Tuning an antibody Fv against a DUF167 protein

We start with an antibody Fv that sits across the helices, loops and one strand of its target, a DUF167 domain-containing protein from Candidatus Pacearchaeota. Every structure and binding outcome here is computed, not measured.

The target sequence: MKSDVVVKVKPGSIKRSIEHFGENRYLIKTDSINNDEINKDVLFMLSKYMGVPTTKLEFKSGISSNDKILQII

The starting design: VH: QVQLVQSGAEVKKPGASVKVSCKASGYTSTGLPLSWVRQAPGQGIEWMGWINPNFGFTNYAQKVQGRVTMTTDRSTSTAYMDLRSLRSDDTAVYYCARPRLIDDGTLDIDEYDFVWGQGTTVTVSS VL: DVVMTQSPLSLPVTLGQPASISCRSSQSDPDFPLSDFLNWFQQRPGQSPRRLIYKASNRASGVPDRFSGSGSGTDFTLKISRVEAEDVGFYYCMQYLHTPETFGGGTKVEIK

Co-folded model of the target and the binder:
């Protein structure tokens, strides 16, 4: 499959976690409610799960949405 | 709970190579990056590198860059660390480790932990 | 890479006495407090490491209450209030905020 990474975010959660649903689909729970902080958490958690530096991850869409698409560059 | 089972001890001469295996057992055996570290006698742990099994990305510590190759075989849930051109200062216990998952493959960021292999002793002596 | 500096590197301790281990990070982060991503591990002789403390100050399940962690910013401390014979081994701080995860060089605790 392509390098697209599909993310659903649940902001304002009491825990920080990332769950993988096969292929490149993820559910990310973050305690943040601020959009900029959420996006930093998304990059961080994908980096931890996937074993890639955050600098190799780039948003394709959904920067202001709970439904995000990223790519590995 | 996932367990990481490593291959047995090795005795090698300088200039040889060693390939250590790390087999995951349990329900979840794919996706997560796997790290390799080593511990020389009387020393602390030294990070060697990691591999992402889904994408094949690797990252190696500078000290071993050029001498190490990390691979995975997803059909057997086994990772390999191949260290070449062995020197006496490569004598160490080698460990594989990966992030501990809870339930159905959830990585808990707040209570982050590792699952460790039991260690593989590699002795390099002339 | 983030460098985690521990001191002391060797810590001989009399049984029943306290021990204190320091850990300092080479970096801080403006968006993420390092204390949220700072763990302490114990490695007994001949064994794999096990987690003692997570998020700088929280004891992992099954860890005796003689172990405590503290710190903020870039400076962290692990304390053992009364050292027991079973506490011999290596102790490591580890950060997982940045990739790669990096460990301190370790502190060897031994009974004198």
């Amino acid at each position: 499959m392509k390098s697209d990474v599909v993310v659903k975010v649940k902001p304002g959660s009491i825990k920080r976690s990332i769950e993988h649903f096969g292929e490149n689909r993820y559910l990310i729970k973050t305690d943040s409610i601020n959009n900029d902080e959420i996006n930093k958490d998304v990059l961080f958690m994908l980096s931890k799960y996937m074993g890639v530096p955050t600098t190799k991850l780039e948003f394709k869409s959904g920067i202001s949405s709970n439904d995000k698409i990223l790519q590995i560059i | 709970q996932v367990q990481l089972v490593q291959s047995g001890a090795e005795v090698k001469k300088p200039g040889a190579s060693v390939k250590v295996s790390c087999k995951a057992s349990g329900y979840t055996s794919t996706g997560l990056p796997l790290s390799w570290v080593r511990q020389a006698p009387g020393q602390g742990i030294e990070w060697m590198g990691w591999i992402n099994p889904n994408f094949g990305f690797t990252n190696y510590a500078q000290k071993v860059q050029g001498r190490v190759t990390m691979t995975t075989d997803r059909s057997t849930s086994t990772a390999y660390m191949d260290l070449r051109s062995l020197r006496s200062d490569d004598t160490a216990v080698y460990y594989c480790a990966r992030p501990r998952l809870i339930d159905d493959g959830t990585l808990d960021i707040d209570e982050y932990d590792f699952v460790w292999g039991q260690g593989t002793t590699v002795t390099v002596s002339s | 890479d983030v460098v985690m500096t521990q001191s002391p590197l060797s810590l001989p301790v009399t049984l029943g006495q306290p021990a204190s281990i320091s850990c300092r990070s080479s970096q801080s982060d403006p968006d993420f407090p390092l204390s949220d991503f700072l763990n302490w591990f114990q490695q007994r002789p001949g064994q794999s490491p096990r987690r003692l403390i997570y998020k700088a100050s929280n004891r992992a399940s099954g860890v005796p209450d003689r172990f405590s962690g503290s710190g903020s910013g870039t400076d962290f401390t692990l304390k053992i209030s009364r050292v027991e014979a079973e506490d011999v081994g290596f102790y490591y701080c580890m950060q997982y905020l940045h990739t790669p995860e990096t460990f301190g060089g370790g502190t060897k605790v031994e009974i004198k």

Numbering runs sequentially along each chain, without an antibody scheme. Binder residues carry VH or VL, and unprefixed residues belong to the target.

In the third VH loop, VH Leu107 and VH Ile109 pair their backbones with target Ile18 and Arg16, while their side chains reach the helix bearing Phe44, Lys48 and Tyr49. The second VH loop covers Met50, Gly51 and Val52, and VL meets the helix from Lys40 to Lys48. Acidic side chains form salt bridges with Lys15, Arg16, Lys40 and Lys48. This design is our first running best.

1. Here's my read on VH p.Leu107Trp: probably a large loss in predicted affinity. The leucine nestles among Ile18, Lys48 and Tyr49, and I suspect tryptophan is too bulky there. The mutant cannot be placed reliably on the target, so we have no new contacts to inspect.

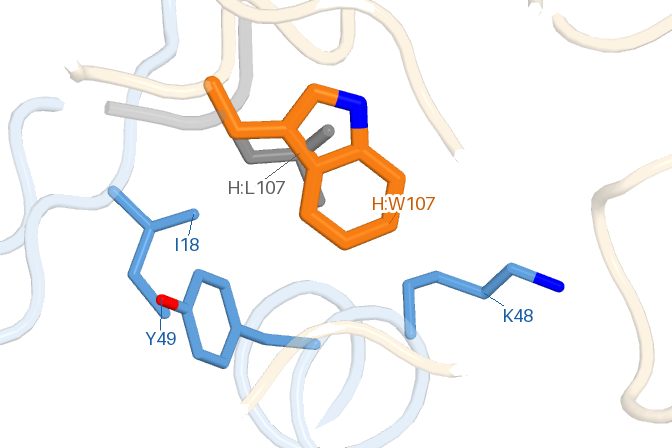
VH p.Leu107Trp beside Ile18, Lys48 and Tyr49, with the old side chain gray, the new one orange and target residues blue. These views use one predicted model apiece and draw its polar contacts as dashes; the description keeps to bonds found in a majority of the models.

2. For VH p.Leu32Met/VH p.Tyr112Asp/VL p.Tyr96Asp, predicted affinity declines sharply. Originally, VH Leu32 rests on Tyr49, VH Tyr112 grazes Lys48, and the VL Tyr96 backbone hydrogen-bonds to that lysine. Aspartates near a lysine sound attractive, but removing two rings may expose the site. With three changes and no dependable complex, that remains a guess.

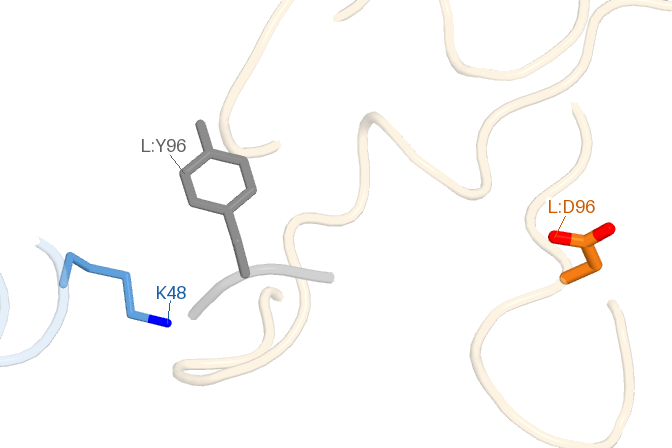
VL p.Tyr96Asp near target Lys48, overlaid on the earlier design's pose.

3. The VH p.Leu32Arg/VH p.Leu107Asn/VL p.Phe37Glu mutant is predicted to engage the target far less strongly than the running best. Both leucines touch Tyr49, and VL Phe37 lies against Arg16 and Phe44. All three become polar or charged, which plausibly costs hydrophobic packing, though the mutant's position is uncertain.

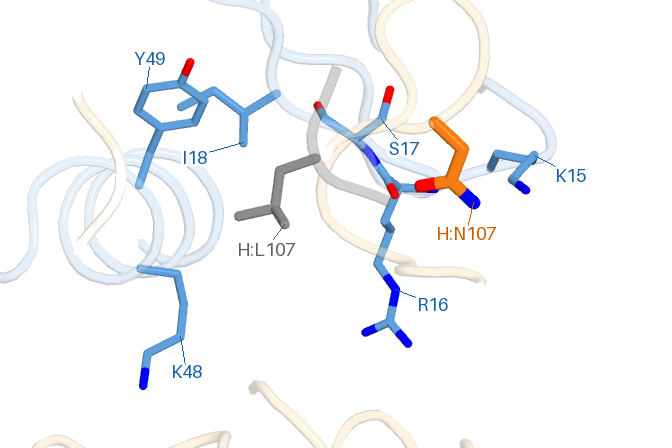
VH p.Leu107Asn near target Ile18, Lys48 and Tyr49, overlaid on the earlier design's pose.

4. The changes: VH p.Leu32Pro/VH p.Leu101Asp/VH p.Tyr112Asn. The expected hold on the target: much looser. VH Leu32 leans on Tyr49, while VH Leu101 and VH Tyr112 only brush Tyr49 and Lys48, respectively. No convincing arrangement emerges afterward. Proline may distort its loop, or the polar replacements may suit this surface poorly.

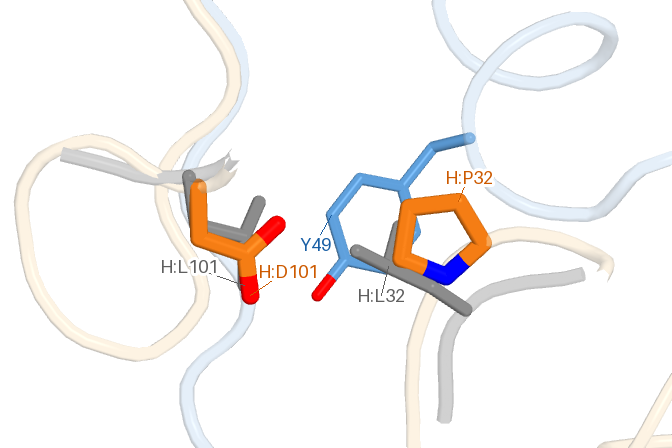
VH p.Leu32Pro/VH p.Leu101Asp around target Tyr49.

5. Mutant VH p.Asn52Leu behaves, in the prediction, as a badly compromised binder. The asparagine hydrogen-bonds to the Met50 backbone, which a leucine side chain cannot do. The new geometry is unresolved, but I infer that hydrophobic bulk fits poorly against this backbone.

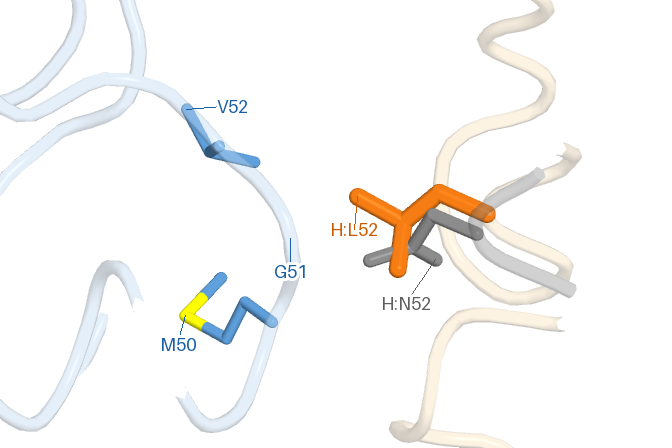
VH p.Asn52Leu beside target Met50, Gly51 and Val52.

6. My read on VH p.Phe55Trp/VH p.Leu107Phe: probably a large loss in computed affinity. VH Phe55 sits against Met50 and Ile72, and VH Leu107 against Ile18, Lys48 and Tyr49. Both side chains grow, and the mutant finds no clear footing. Crowding would agree with the earlier tryptophan at VH 107, although either change could be responsible.

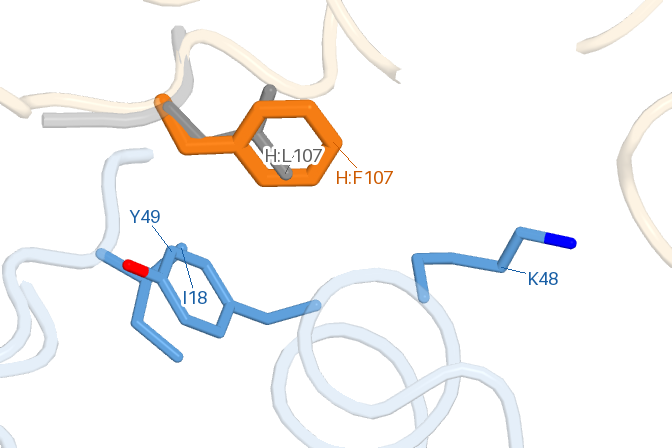
VH p.Leu107Phe among target Ile18, Lys48 and Tyr49.

7. For VH p.Asp108Arg/VH p.Ile109Tyr, modelled affinity falls steeply. The aspartate pairs with Lys15, and the isoleucine fits among Arg16, Phe44, Met45 and Lys48. We have no trustworthy new contacts, but arginine could repel this basic patch, and tyrosine could overfill the isoleucine's space.

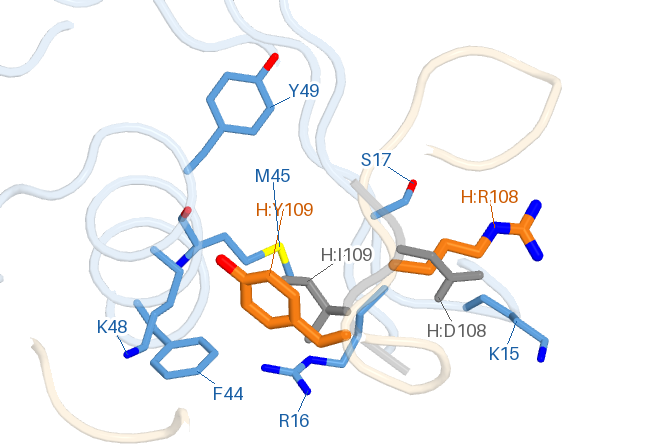
VH p.Asp108Arg/VH p.Ile109Tyr with target Lys15, Arg16, Phe44, Met45 and Lys48.

8. The VH p.Asp110Thr/VH p.Tyr112Val/VL p.Thr99Asn mutant is predicted to engage less strongly than the running best. VH Thr110 still touches Arg16 but lacks the aspartate's salt bridge and hydrogen bond. VH Val112 gives up a faint contact with Lys48, while VL Asn99 preserves hydrogen bonds to Ser47 and Lys48. Nearby packing shifts too, with VL Phe37 leaving Arg16. The losses around that arginine are my likeliest explanation.

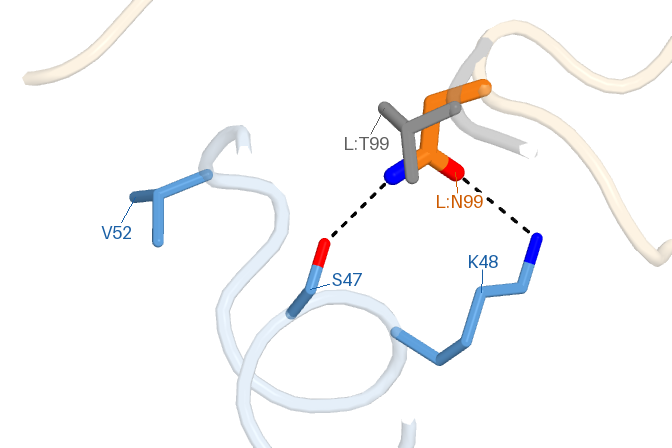
VL p.Thr99Asn beside target Ser47, Lys48 and Val52.

9. The changes: VH p.Leu32Phe/VL p.Phe37Gly. The predicted hold: neither tighter nor looser. VH Phe32 takes over the contact with Tyr49. Glycine abandons Arg16 and Phe44, but VL Tyr96 now reaches Phe44, perhaps compensating. The starting design remains the running best.

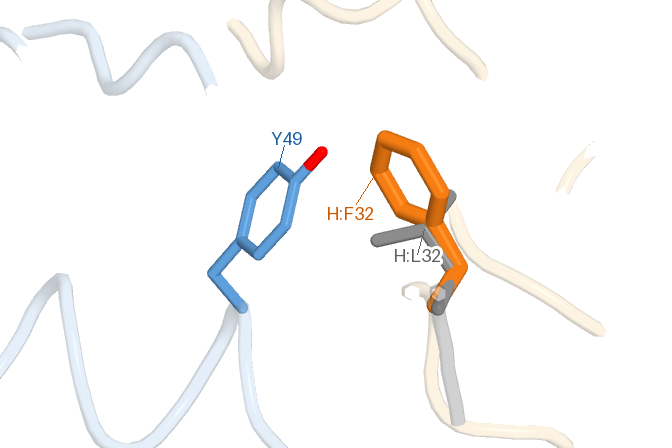
VH p.Leu32Phe against target Tyr49.

10. Mutant VH p.Asn52Ser is modelled as a greatly improved binder. Serine keeps the hydrogen bond to the Met50 backbone, adds one to the Gly51 backbone, and settles against that glycine. Elsewhere, VH Phe57 gains contact with Pro53, and VH Thr106 with Glu19. Recalling leucine at this position, I infer that a small polar side chain lets the loop approach closely while satisfying the target's backbone. We carry this change forward.

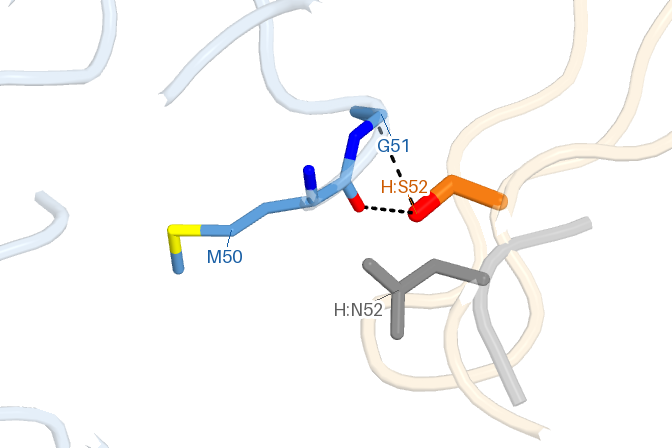
VH p.Asn52Ser beside target Met50 and Gly51.

11. Here's my read on VH p.Phe57Tyr/VL p.Phe37Tyr: probably a gain in predicted affinity. VH Tyr57 stays on Val52 and Pro53 but loses the running best's contact with Lys56. VL Tyr37 still lies against Arg16 and Phe44 and adds a hydrogen bond to Arg16, while VL Asp36 loses its salt bridge there. The new bond may drive the gain, but neither tyrosine is tested alone. Both join the running best.

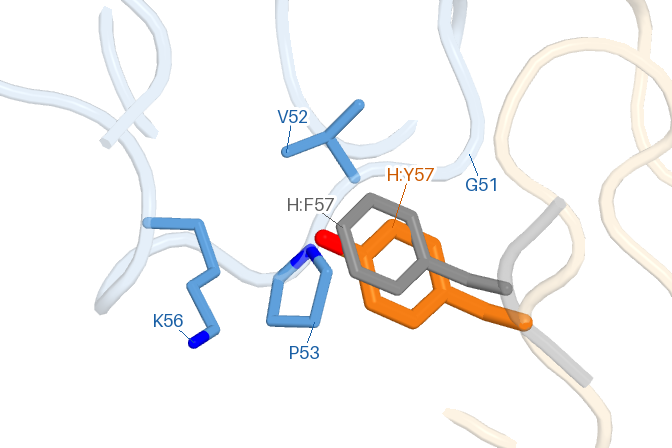
VH p.Phe57Tyr with target Gly51, Val52, Pro53 and Lys56.

12. For VH p.Leu32Met/VH p.Gly105Ser/VL p.Thr99Met, computed affinity improves. VH Met32 maintains the packing against Tyr49. VL Met99 skims Ser47, Lys48 and Val52, where threonine by now only grazes Lys48. VH Ser105 keeps its backbone hydrogen bond to Tyr49 and adds a backbone pairing with His20. Extending the pairing along the target's strand may be what helps, though we cannot separate the changes. We keep all three.

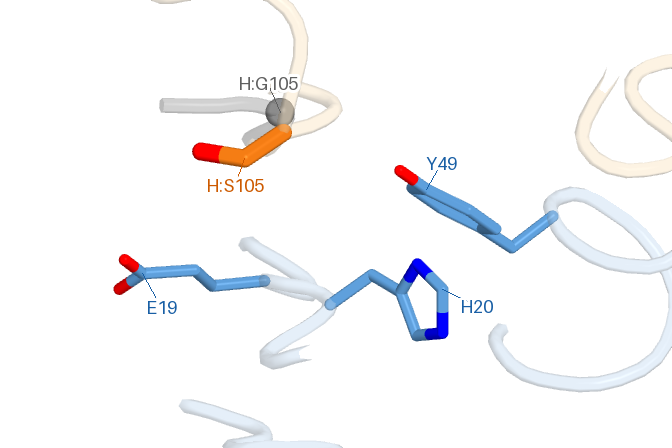
VH p.Gly105Ser beside target Glu19, His20 and Tyr49.

13. The VH p.Glu111Gln mutant is expected to engage about as strongly as the running best. The glutamate's salt bridge to Lys15 disappears, as does the one from VH Asp108, and glutamine makes no lasting contact. These bridges apparently contribute little, perhaps because water competes for them. We stay with glutamate.

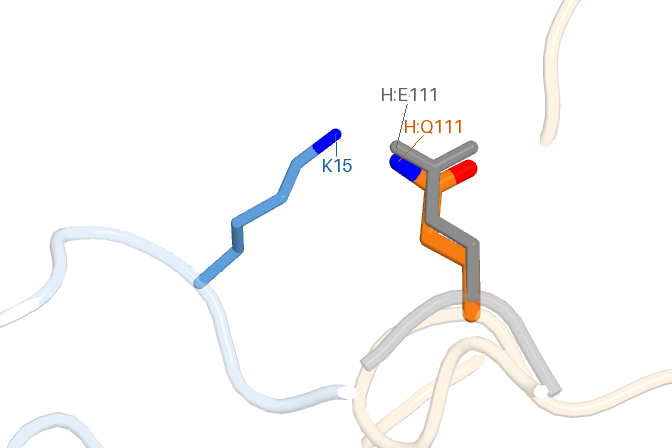
VH p.Glu111Gln near target Lys15.

14. The changes: VH p.Met32Phe/VL p.Leu97Ser/VL p.Glu101Trp. The modelled hold: looser. VH Phe32 still meets Tyr49, but VL Ser97 only brushes Phe44, where leucine packs, and VL Trp101 forfeits the salt bridge to Lys48. VH Ile109 also leaves Phe44, although VH Asp110 regains a bridge to Arg16. Since VH Phe32 also appears in the neutral ninth mutant, I suspect the VL changes. We keep none.

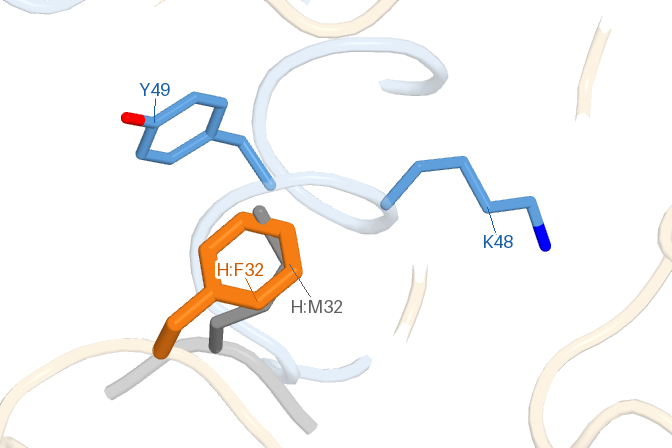
VH p.Met32Phe beside target Lys48 and Tyr49.

15. Mutant VL p.Phe32His behaves, by prediction, as a binder equivalent to the running best. Phenylalanine rests on Lys40, whereas histidine only skims Glu37, Lys40 and Asp41. VL Asp31 and VL Leu97 also lose packing, but Arg16 gains a salt bridge from VH Asp110 and a backbone hydrogen bond from VL Asp36, along with a nearby like charge, VL Lys55. These shifts may cancel, and phenylalanine stays.

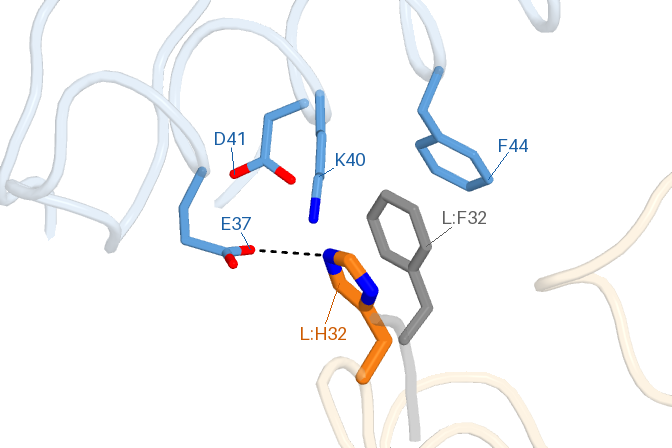
VL p.Phe32His with target Glu37, Lys40, Asp41 and Phe44.

The overall best is therefore the twelfth mutant, carrying VH p.Leu32Met/VH p.Asn52Ser/VH p.Phe57Tyr/VH p.Gly105Ser/VL p.Phe37Tyr/VL p.Thr99Met. Its interface is confidently modelled, and it is predicted to bind far better than the start.

Its sequence: VH: QVQLVQSGAEVKKPGASVKVSCKASGYTSTGMPLSWVRQAPGQGIEWMGWISPNFGYTNYAQKVQGRVTMTTDRSTSTAYMDLRSLRSDDTAVYYCARPRLIDDSTLDIDEYDFVWGQGTTVTVSS VL: DVVMTQSPLSLPVTLGQPASISCRSSQSDPDFPLSDYLNWFQQRPGQSPRRLIYKASNRASGVPDRFSGSGSGTDFTLKISRVEAEDVGFYYCMQYLHMPETFGGGTKVEIK

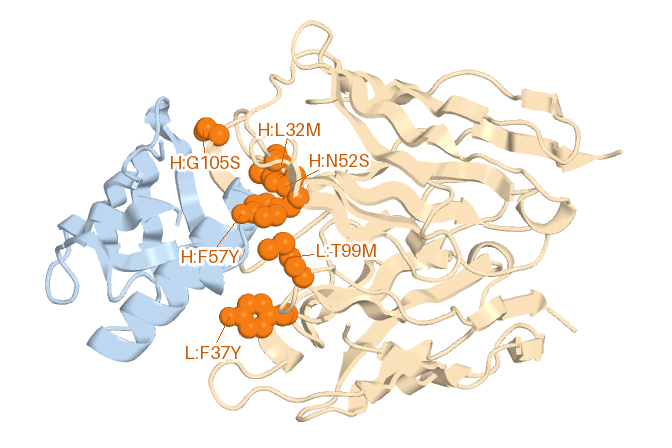
The whole final complex, with the target pale blue, the binder pale orange and side chains that differ from the start as orange spheres.

So what does this target want? Most clearly, the predictions favor a small hydrogen-bonding side chain, serine, at VH 52, facing the backbone of Met50 and Gly51. They also favor a third VH loop that pairs with the backbone of Arg16, Ile18 and His20, using isoleucine at VH 109, leucine at VH 107 and serine at VH 105.

On evidence from combined changes, they favor tyrosines at VH 57 and VL 37, a hydrophobic residue at VH 32 against Tyr49, and acids at VH 110 and VL 101 facing Arg16 and Lys48. The Lys15 salt bridges and the phenylalanine at VL 32 look negotiable. The predictions argue against leucine at VH 52 and tryptophan at VH 107 and, less directly, against other rings at VH 107 or VH 109 and polar replacements for the hydrophobic cover around Phe44 and Tyr49.